Interviewer: The starting design is an 82-residue minibinder: MTIEEAFDLAIKRLEKRGQKKLVRRVRRLKEEYLLVGEDSDAVLSRLQFIAYAVEKGDYYFAEEAIEMARDAIDELKRRKRQ

Its target is a tail assembly chaperone from Enterobacterales: MAKKIVPPEETAAADLEILNPDRTINIAGEKLTVREYNLVDSLEMHEPIAALTQALAAVMQDGPLFYEDVEAILARQVAIVPLLAARAVDKPASWAEKLSATDGAILLDWWWVVNRHFFMTAAVRRITVQAAREKRQQWDSPLSSPPSSGPDIMQSDSATTPGAS

The predicted pose of the binder on its target:
């Protein structure tokens, strides 16, 4: 006789009791659980994710991103948003495209809340990479000559070390 | 789940994580909600956002979700006066 490795009650009592009560929603007569993207989702939807990430990054460079800013960004991304949002409930884009405005708004809110960290992290990474490129371009362009490359490195080391520590 | 259950879930998760200031804010929201006591999908979803954000340790968004819940409760109060 063998004990079940993952009994249903243990899953329901411990992990399911916590996992889904805060992200299970009713949409179009269905009870759906909104999930985080997995690796396959991120790879399959690379292009629409990159497009949304770029739009988020553009706004985030100007200040904090509030939820109202996200709503405005999504309203401008009609071509990609149904696909992205539907994937979080394991539905095709066509299903999301047919939702009422009310049900669609519920889906978008929950999809964003659940996947917010994924998108925000990607947007921050994009901003960081862009800033590094711009800084390198400044070094290559305006500093092609003085303060000349090699000798000043040694001078900077001696001037920087005593004061900084 | 009910709105009261969503409040209690959010509070439980905040208490478990020692977030005393946020617990106080959400408890105050619960008291304000109970003055009206009506069902509202907007209130319910905002409370679930708080609970989810806290579970993920995303306190920046948890604070924003608390304010979204306040706004939804205020809207419910305005409708009741009419």
């Amino acid at each position: 006789m063998a004990k079940k490795i993952v009994p249903p009650e243990e899953t329901a009592a411990a992990d399911l009791e916590i996992l889904n009560p805060d992200r299970t929603i009713n949409i179009a007569g269905e009870k759906l659980t909104v999930r985080e993207y997995n690796l396959v989702d991120s790879l399959e939807m690379h292009e629409p994710i990159a497009a949304l990430t770029q739009a988020l990054a553009a706004v985030m460079q100007d200040g904090p991103l509030f939820y109202e800013d996200v709503e405005a960004i999504l309203a401008r991304q009609v071509a990609i948003v149904p696909l992205l949002a539907a994937r979080a409930v394991d539905k095709p884009a066509s299903w999301a495209e047919k939702l009422s405005a009310t049900d669609g708004a519920i889906l978008l809110d929950w999809w964003w809340v659940v996947n917010r960290h994924f998108f925000m992290t990607a947007a921050v990474r994009r901003i960081t990479v862009q800033a590094a490129r711009e800084k390198r371009q400044q070094w290559d362009s305006p500093l092609s000559s003085p303060p000349s490359s090699g000798p000043d490195i040694m001078q900077s080391d001696s001037a920087t070390t005593p004061g900084a520590s | 789940m009910t709105i009261e259950e969503a409040f209690d879930l959010a509070i439980k998760r905040l208490e478990k994580r020692g977030q005393k200031k946020l617990v106080r804010r959400v408890r105050r929201l619960k008291e304000e909600y109970l003055l009206v006591g009506e069902d509202s999908d907007a209130v319910l979803s905002r409370l679930q956002f708080i609970a989810y954000a806290v579970e993920k340790g995303d306190y920046y968004f948890a604070e924003e979700a608390i304010e979204m819940a306040r706004d939804a409760i205020d809207e419910l109060k305005r409708r009741k006066r009419q």

How does the binder sit?

Designer: Its structures and all effects on binding are predicted, with nothing measured. On binder helix 3, Gln48, Phe49 and Tyr52 cover a patch around target Trp110, Val113 and Val114. On helix 4, Phe61 rests against target Val113 and Arg116, while Glu64 and Met68 meet target Tyr67. Salt bridges join binder Arg13, Arg46, Lys56 and Asp58 to target Asp22, Asp109, Glu36 and Arg116, respectively.

Interviewer: Each change is made to the best binder so far, which we call the reference. What does Asp39→Pro do?

Designer: It scores about level with the start, which remains the reference. Proline restricts the backbone, but neither residue makes lasting contact with the target from this loop.

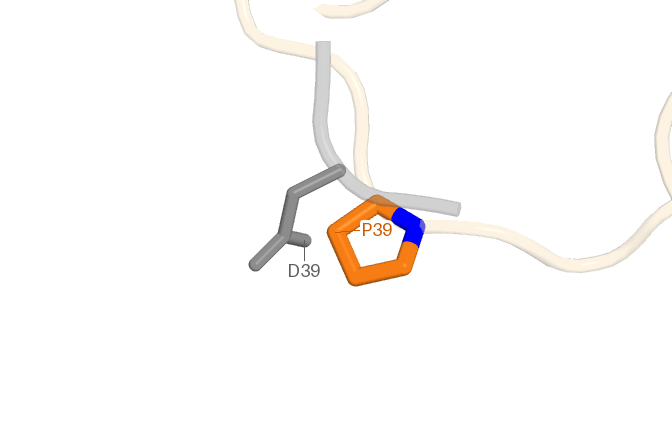
Asp39→Pro, with the old side chain gray and the new one orange; target residues, blue in close-ups, are too distant to appear here. Dashes in these pictures mark polar contacts in a single prediction; the description keeps to bonds found in a majority of the models.

Interviewer: And Ala51→Ser, in helix 3?

Designer: Predicted binding is essentially unchanged, so alanine stays. The binder shifts, but serine only grazes target Asp22, as alanine does, and its hydroxyl gains no partner across the interface.

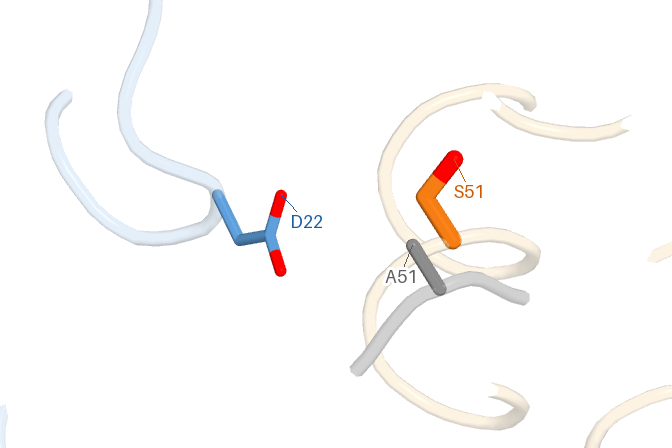
Ala51→Ser beside target Asp22.

Interviewer: What about Glu64→Phe, in helix 4?

Designer: It scores below the reference. Glutamate hydrogen-bonds to the backbone of target Tyr67, which a phenyl ring cannot do. That may explain the loss, though the variant cannot be placed reliably on the target.

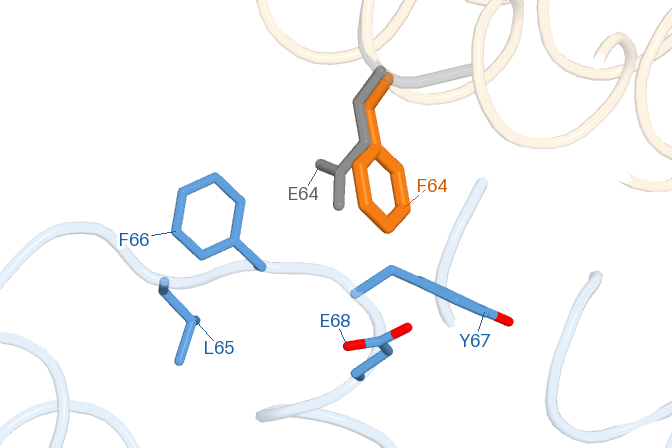
Glu64→Phe, overlaid on the earlier pose, near target Phe66 and Tyr67.

Interviewer: How does Lys56→Gln fare?

Designer: It underperforms in silico. Neutral glutamine cannot keep the salt bridge from helix 3 to target Glu36. The charge probably helps in this arrangement, but the variant's own contacts are uncertain.

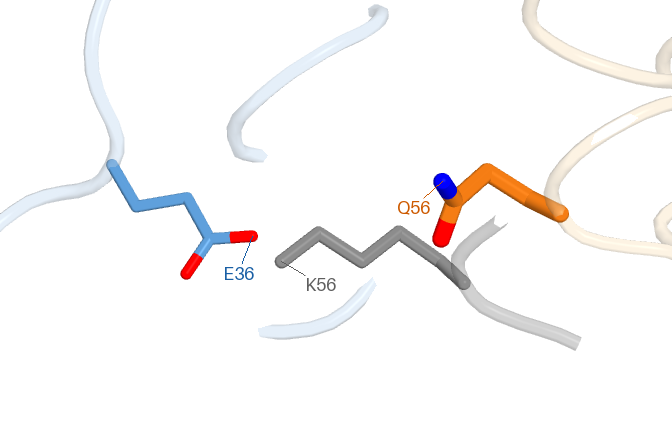
Lys56→Gln with target Glu36.

Interviewer: What happens with Gln48→Arg?

Designer: Predicted binding is stronger, and this becomes the reference. Glutamine lies against target Asp22 and Trp110. In a shifted pose, arginine keeps the tryptophan contact and hydrogen-bonds to the target backbone at Asp22 and Thr24. Its long stem and donor-rich tip seem suited to doing both.

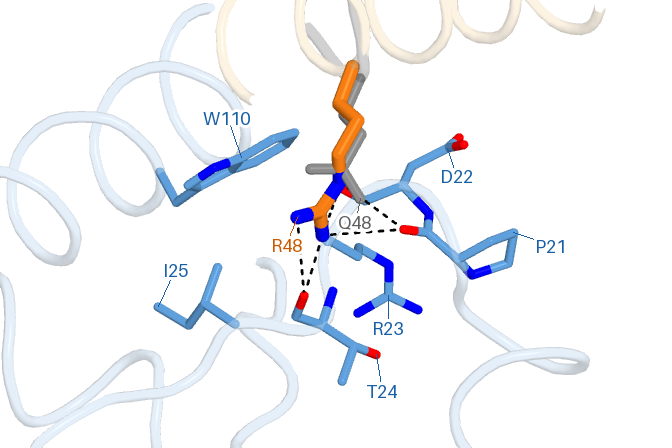
Gln48→Arg among target Asp22, Thr24 and Trp110.

Interviewer: And Tyr52→Asp, one helical turn along?

Designer: That scores far below the reference. The tyrosine covers target Asp22, Trp110, Val113 and Val114. No dependable placement emerges with aspartate, whose short, charged side chain is probably a poor match for this largely hydrophobic surface.

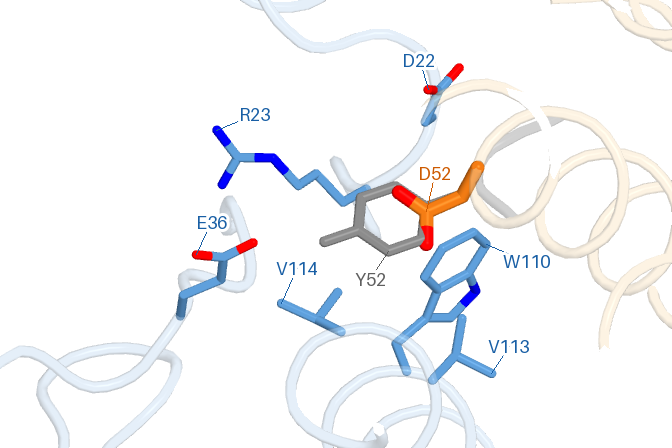
Tyr52→Asp, overlaid on the earlier pose, with target Asp22, Trp110, Val113 and Val114.

Interviewer: What comes of Arg46→Met, also in helix 3?

Designer: It scores about the same, and arginine is retained. Methionine gives up the salt bridge to target Asp109 without finding a stable replacement, so that bridge appears dispensable in this reference.

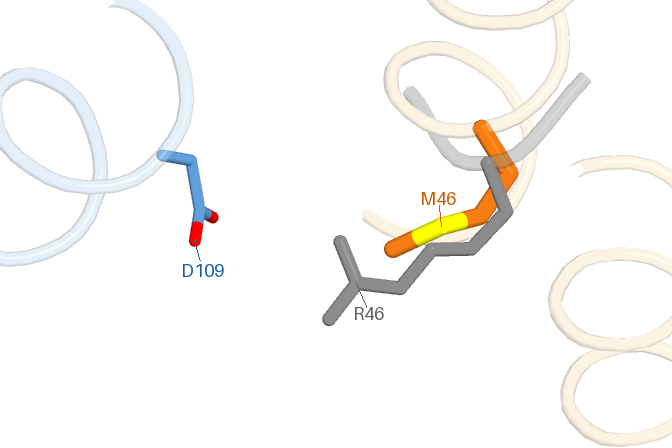
Arg46→Met with target Asp109.

Interviewer: How about Asp41→Lys + Ala42→Val?

Designer: The pair outperforms the reference in silico, and both are carried forward. Neither original residue holds the target steadily from this end of helix 3. Now Lys41 forms a salt bridge with target Asp103 and leans on Ile106, while Val42 brushes target Thr102 and Ile106.

The binder also shifts. Its Ser45 meets target Ile106 and hydrogen-bonds to Trp110, and its Arg46 pairs with target Glu71. Meanwhile, binder Tyr52 loses target Asp22 and Val114, and binder Lys56 loses its bridge. Neither change can be credited alone.

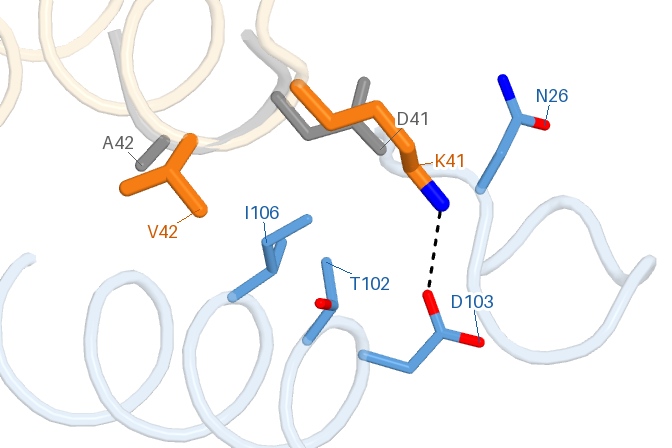
Asp41→Lys + Ala42→Val, with the old binder overlaid on the new pose, near target Thr102, Asp103 and Ile106.

Interviewer: What does Phe61→Leu do in helix 4?

Designer: The variant is expected to be a weaker binder. Both side chains contact target Val113 and Arg116, so the partners alone don't explain it. Perhaps the broader ring covers them better.

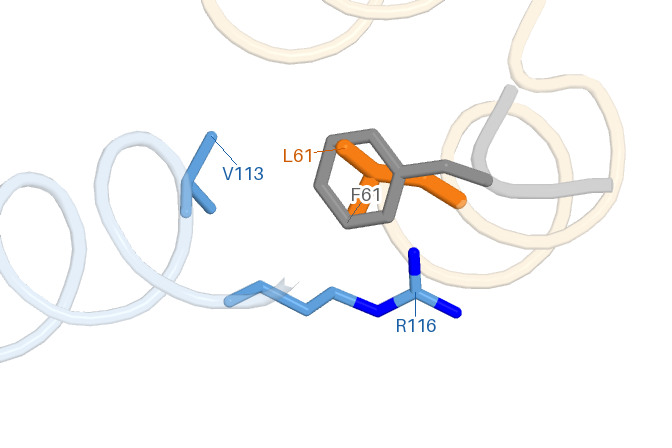
Phe61→Leu against target Val113 and Arg116.

Interviewer: And Glu64→Trp?

Designer: Predicted binding is much weaker. In this reference, glutamate only skims target Leu65 and Arg116. Tryptophan settles against target Phe66 and Tyr67, but binder Arg46 loses its bridge to target Glu71. Together with the phenylalanine result, this suggests that bulky aromatics fit poorly here, even when they add contact.

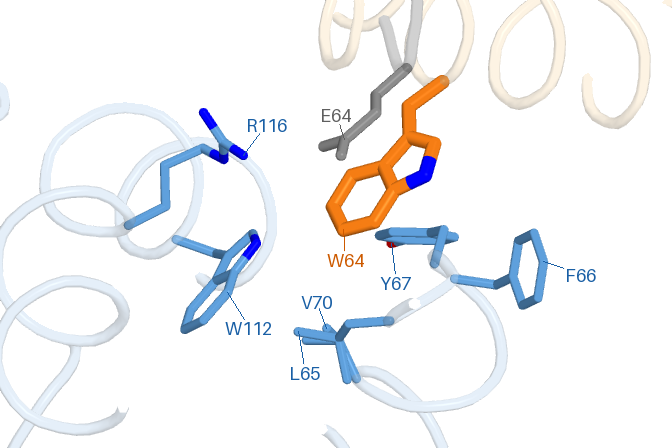
Glu64→Trp near target Leu65, Phe66, Tyr67 and Arg116.

Interviewer: Further along helix 4, what about Asp71→Tyr?

Designer: It scores below the reference. The binder's aspartate sits near target Glu68, so removing a like charge might seem helpful. Tyrosine finds no lasting partner, however, and the contacts leave the decline unexplained.

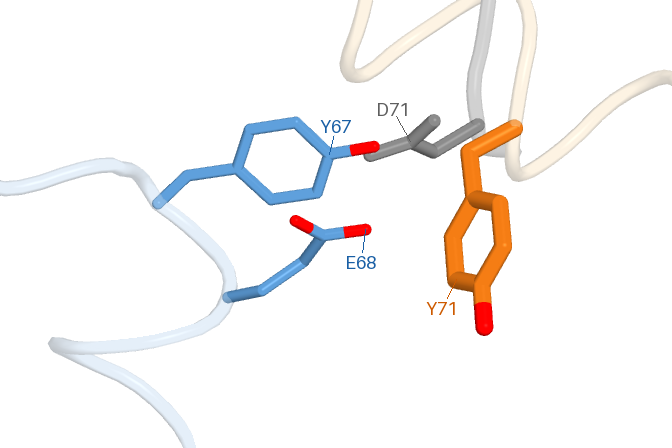
Asp71→Tyr with target Tyr67 and Glu68.

Interviewer: How does Arg48→Phe compare?

Designer: It underperforms by a wide margin in silico. The reference's arginine hydrogen-bonds to the target backbone at Pro21, Asp22 and Thr24 while lying against Trp110. Phenylalanine cannot donate those bonds and meets target Leu19 instead. The pose moves, and binder Arg13 loses its bridge to target Asp22.

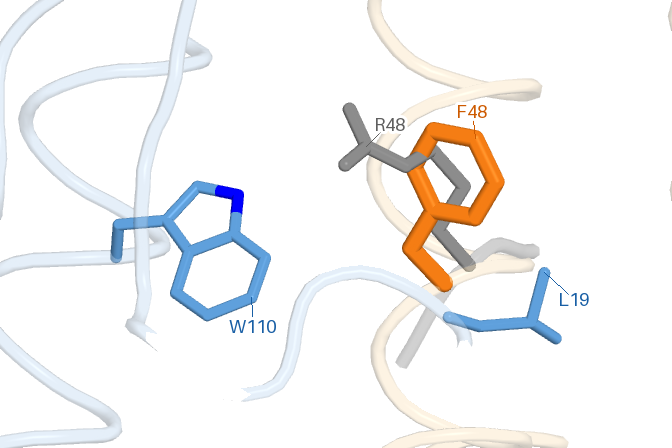
Arg48→Phe, with the old binder overlaid on the new pose, near target Leu19 and Trp110.

Interviewer: And Arg48→Glu?

Designer: Predicted binding is weaker. Glutamate still touches target Trp110 but has no donor for backbone carbonyls. As the binder shifts, its Glu64 gains contact with target Tyr67, and its Arg13 bridge again breaks. Touching the tryptophan is apparently not enough.

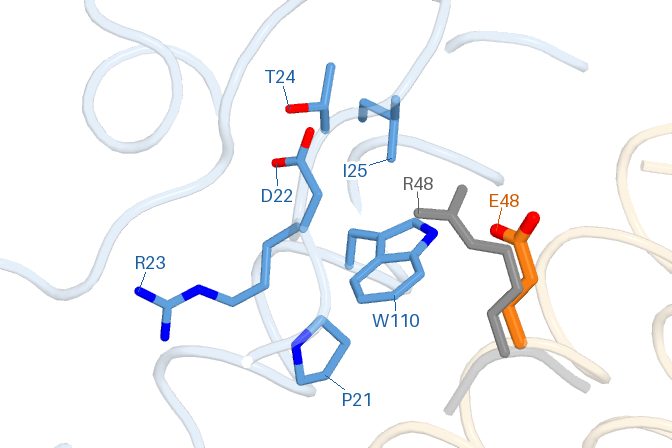
Arg48→Glu among target Pro21, Asp22, Thr24 and Trp110.

Interviewer: What about Arg13→Glu + Arg48→Lys?

Designer: Together they score below the reference. In helix 1, position 13 trades its bridge to target Asp22 for a like-charge encounter with target Asp15. Lys48 keeps target Trp110 but lacks the backbone bonds, and a shift brings binder Ala51 against target Leu19. Either change, or both, could be responsible.

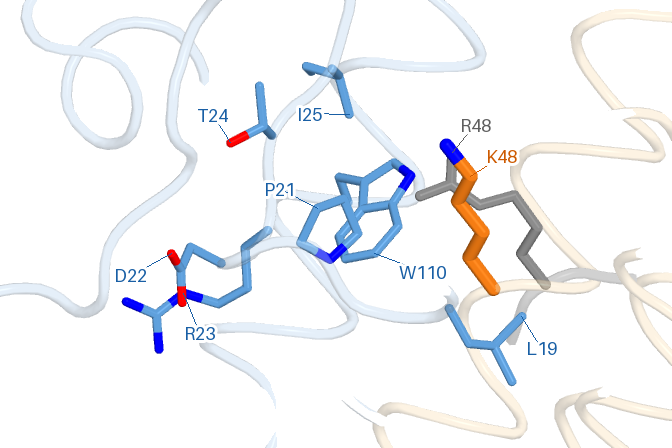
Arg48→Lys, from the paired change, with target Leu19, Asp22, Thr24 and Trp110.

Interviewer: What does Met68→Lys bring to helix 4?

Designer: It is expected to make a weaker binder. Lysine preserves methionine's contact with target Tyr67, which binder Phe61 now also reaches, and adds a salt bridge to target Glu71. Binder Arg46 loses that same glutamate, so the new bridge may merely displace an existing one.

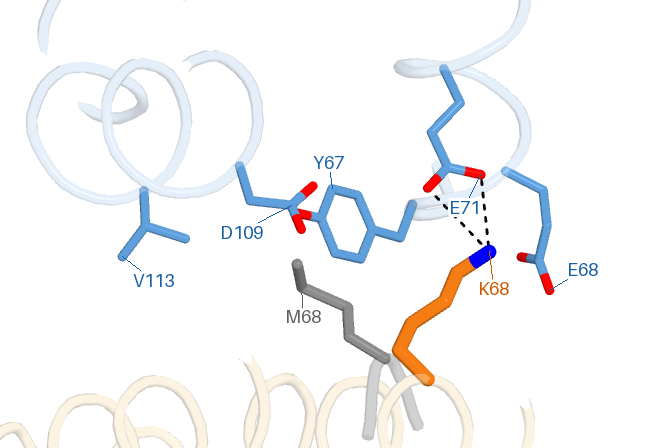
Met68→Lys near target Tyr67, Glu71 and Asp109.

Interviewer: And Arg46→Gln?

Designer: It scores far below the reference. Salt bridges to target Glu71 and Asp109 give way to a hydrogen bond with Asp109. Uncharged methionine is tolerated here before the changes at binder positions 41 and 42, so the charge seems to matter more in the pose that follows them.

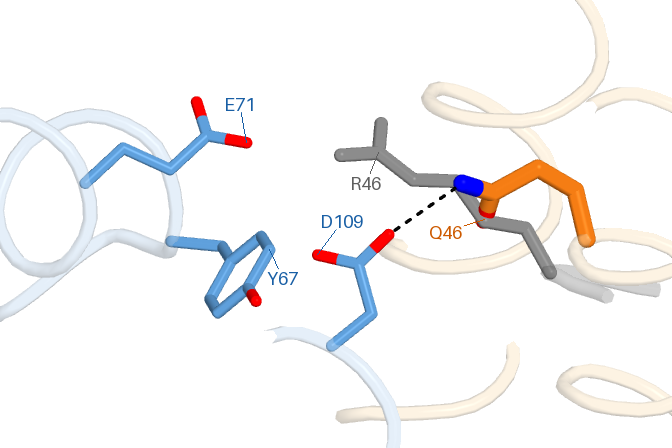
Arg46→Gln with target Tyr67, Glu71 and Asp109.

Interviewer: What happens with Phe49→Ile, in helix 3?

Designer: Predicted binding is much stronger, and the variant becomes the reference. Isoleucine touches the same target residues as phenylalanine: Asp109, Trp110 and Val113. The differences appear on helix 4, where Phe61 gains target Tyr67 and Trp112, Glu64 gains target Phe66, and Asp71 no longer sits close to target Glu68. The smaller, branched side chain may let that neighbouring helix seat more snugly.

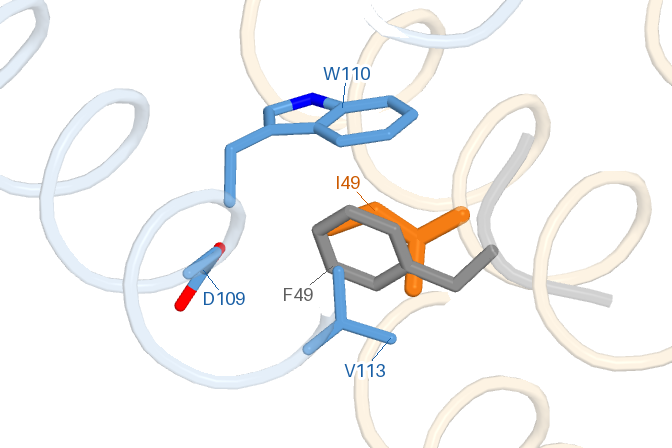
Phe49→Ile against target Asp109, Trp110 and Val113.

Interviewer: Which design comes out best overall?

Designer: The one carrying Asp41→Lys + Ala42→Val + Gln48→Arg + Phe49→Ile. It scores far above the start, and its interface is predicted with confidence.

Its sequence is: MTIEEAFDLAIKRLEKRGQKKLVRRVRRLKEEYLLVGEDSKVVLSRLRIIAYAVEKGDYYFAEEAIEMARDAIDELKRRKRQ

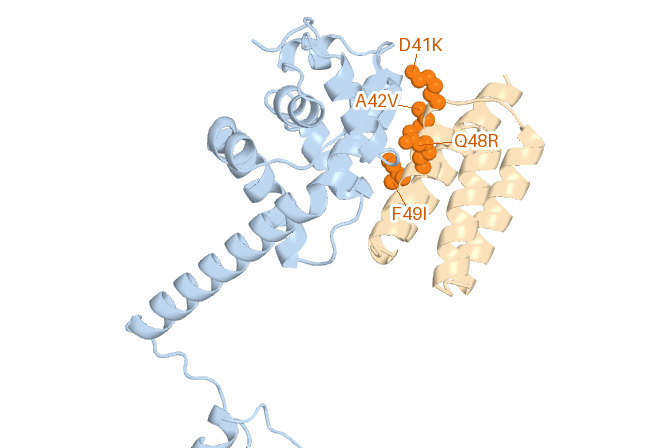
The final complex, with the target pale blue, the binder pale orange and side chains that differ from the start as orange spheres.

Interviewer: What does this target want from a binder?

Designer: The predictions favor a closely fitted hydrophobic centre around target Trp110 and Val113, with isoleucine at binder position 49, tyrosine at 52 and phenylalanine at 61. Beside it, they favor arginine at 48 to hydrogen-bond to the target backbone, and methionine at 68 against target Tyr67.

Around that centre, they favor complementary charges: binder Arg13, Lys41, Arg46 and Asp58 facing target Asp22, Asp103, Asp109 and Arg116. Of these, only Arg46 is changed alone, and its value seems to depend on the pose. Lys41's predicted benefit is shared with Val42.

On the binder, they argue against bulky aromatics at 64, tyrosine at 71, aspartate at 52, lysine at 68, and giving up Arg48 or, at least in the starting pose, Lys56. They also favor judging a change across the whole interface, since an added contact can cost another, and a smaller side chain may help its neighbours fit.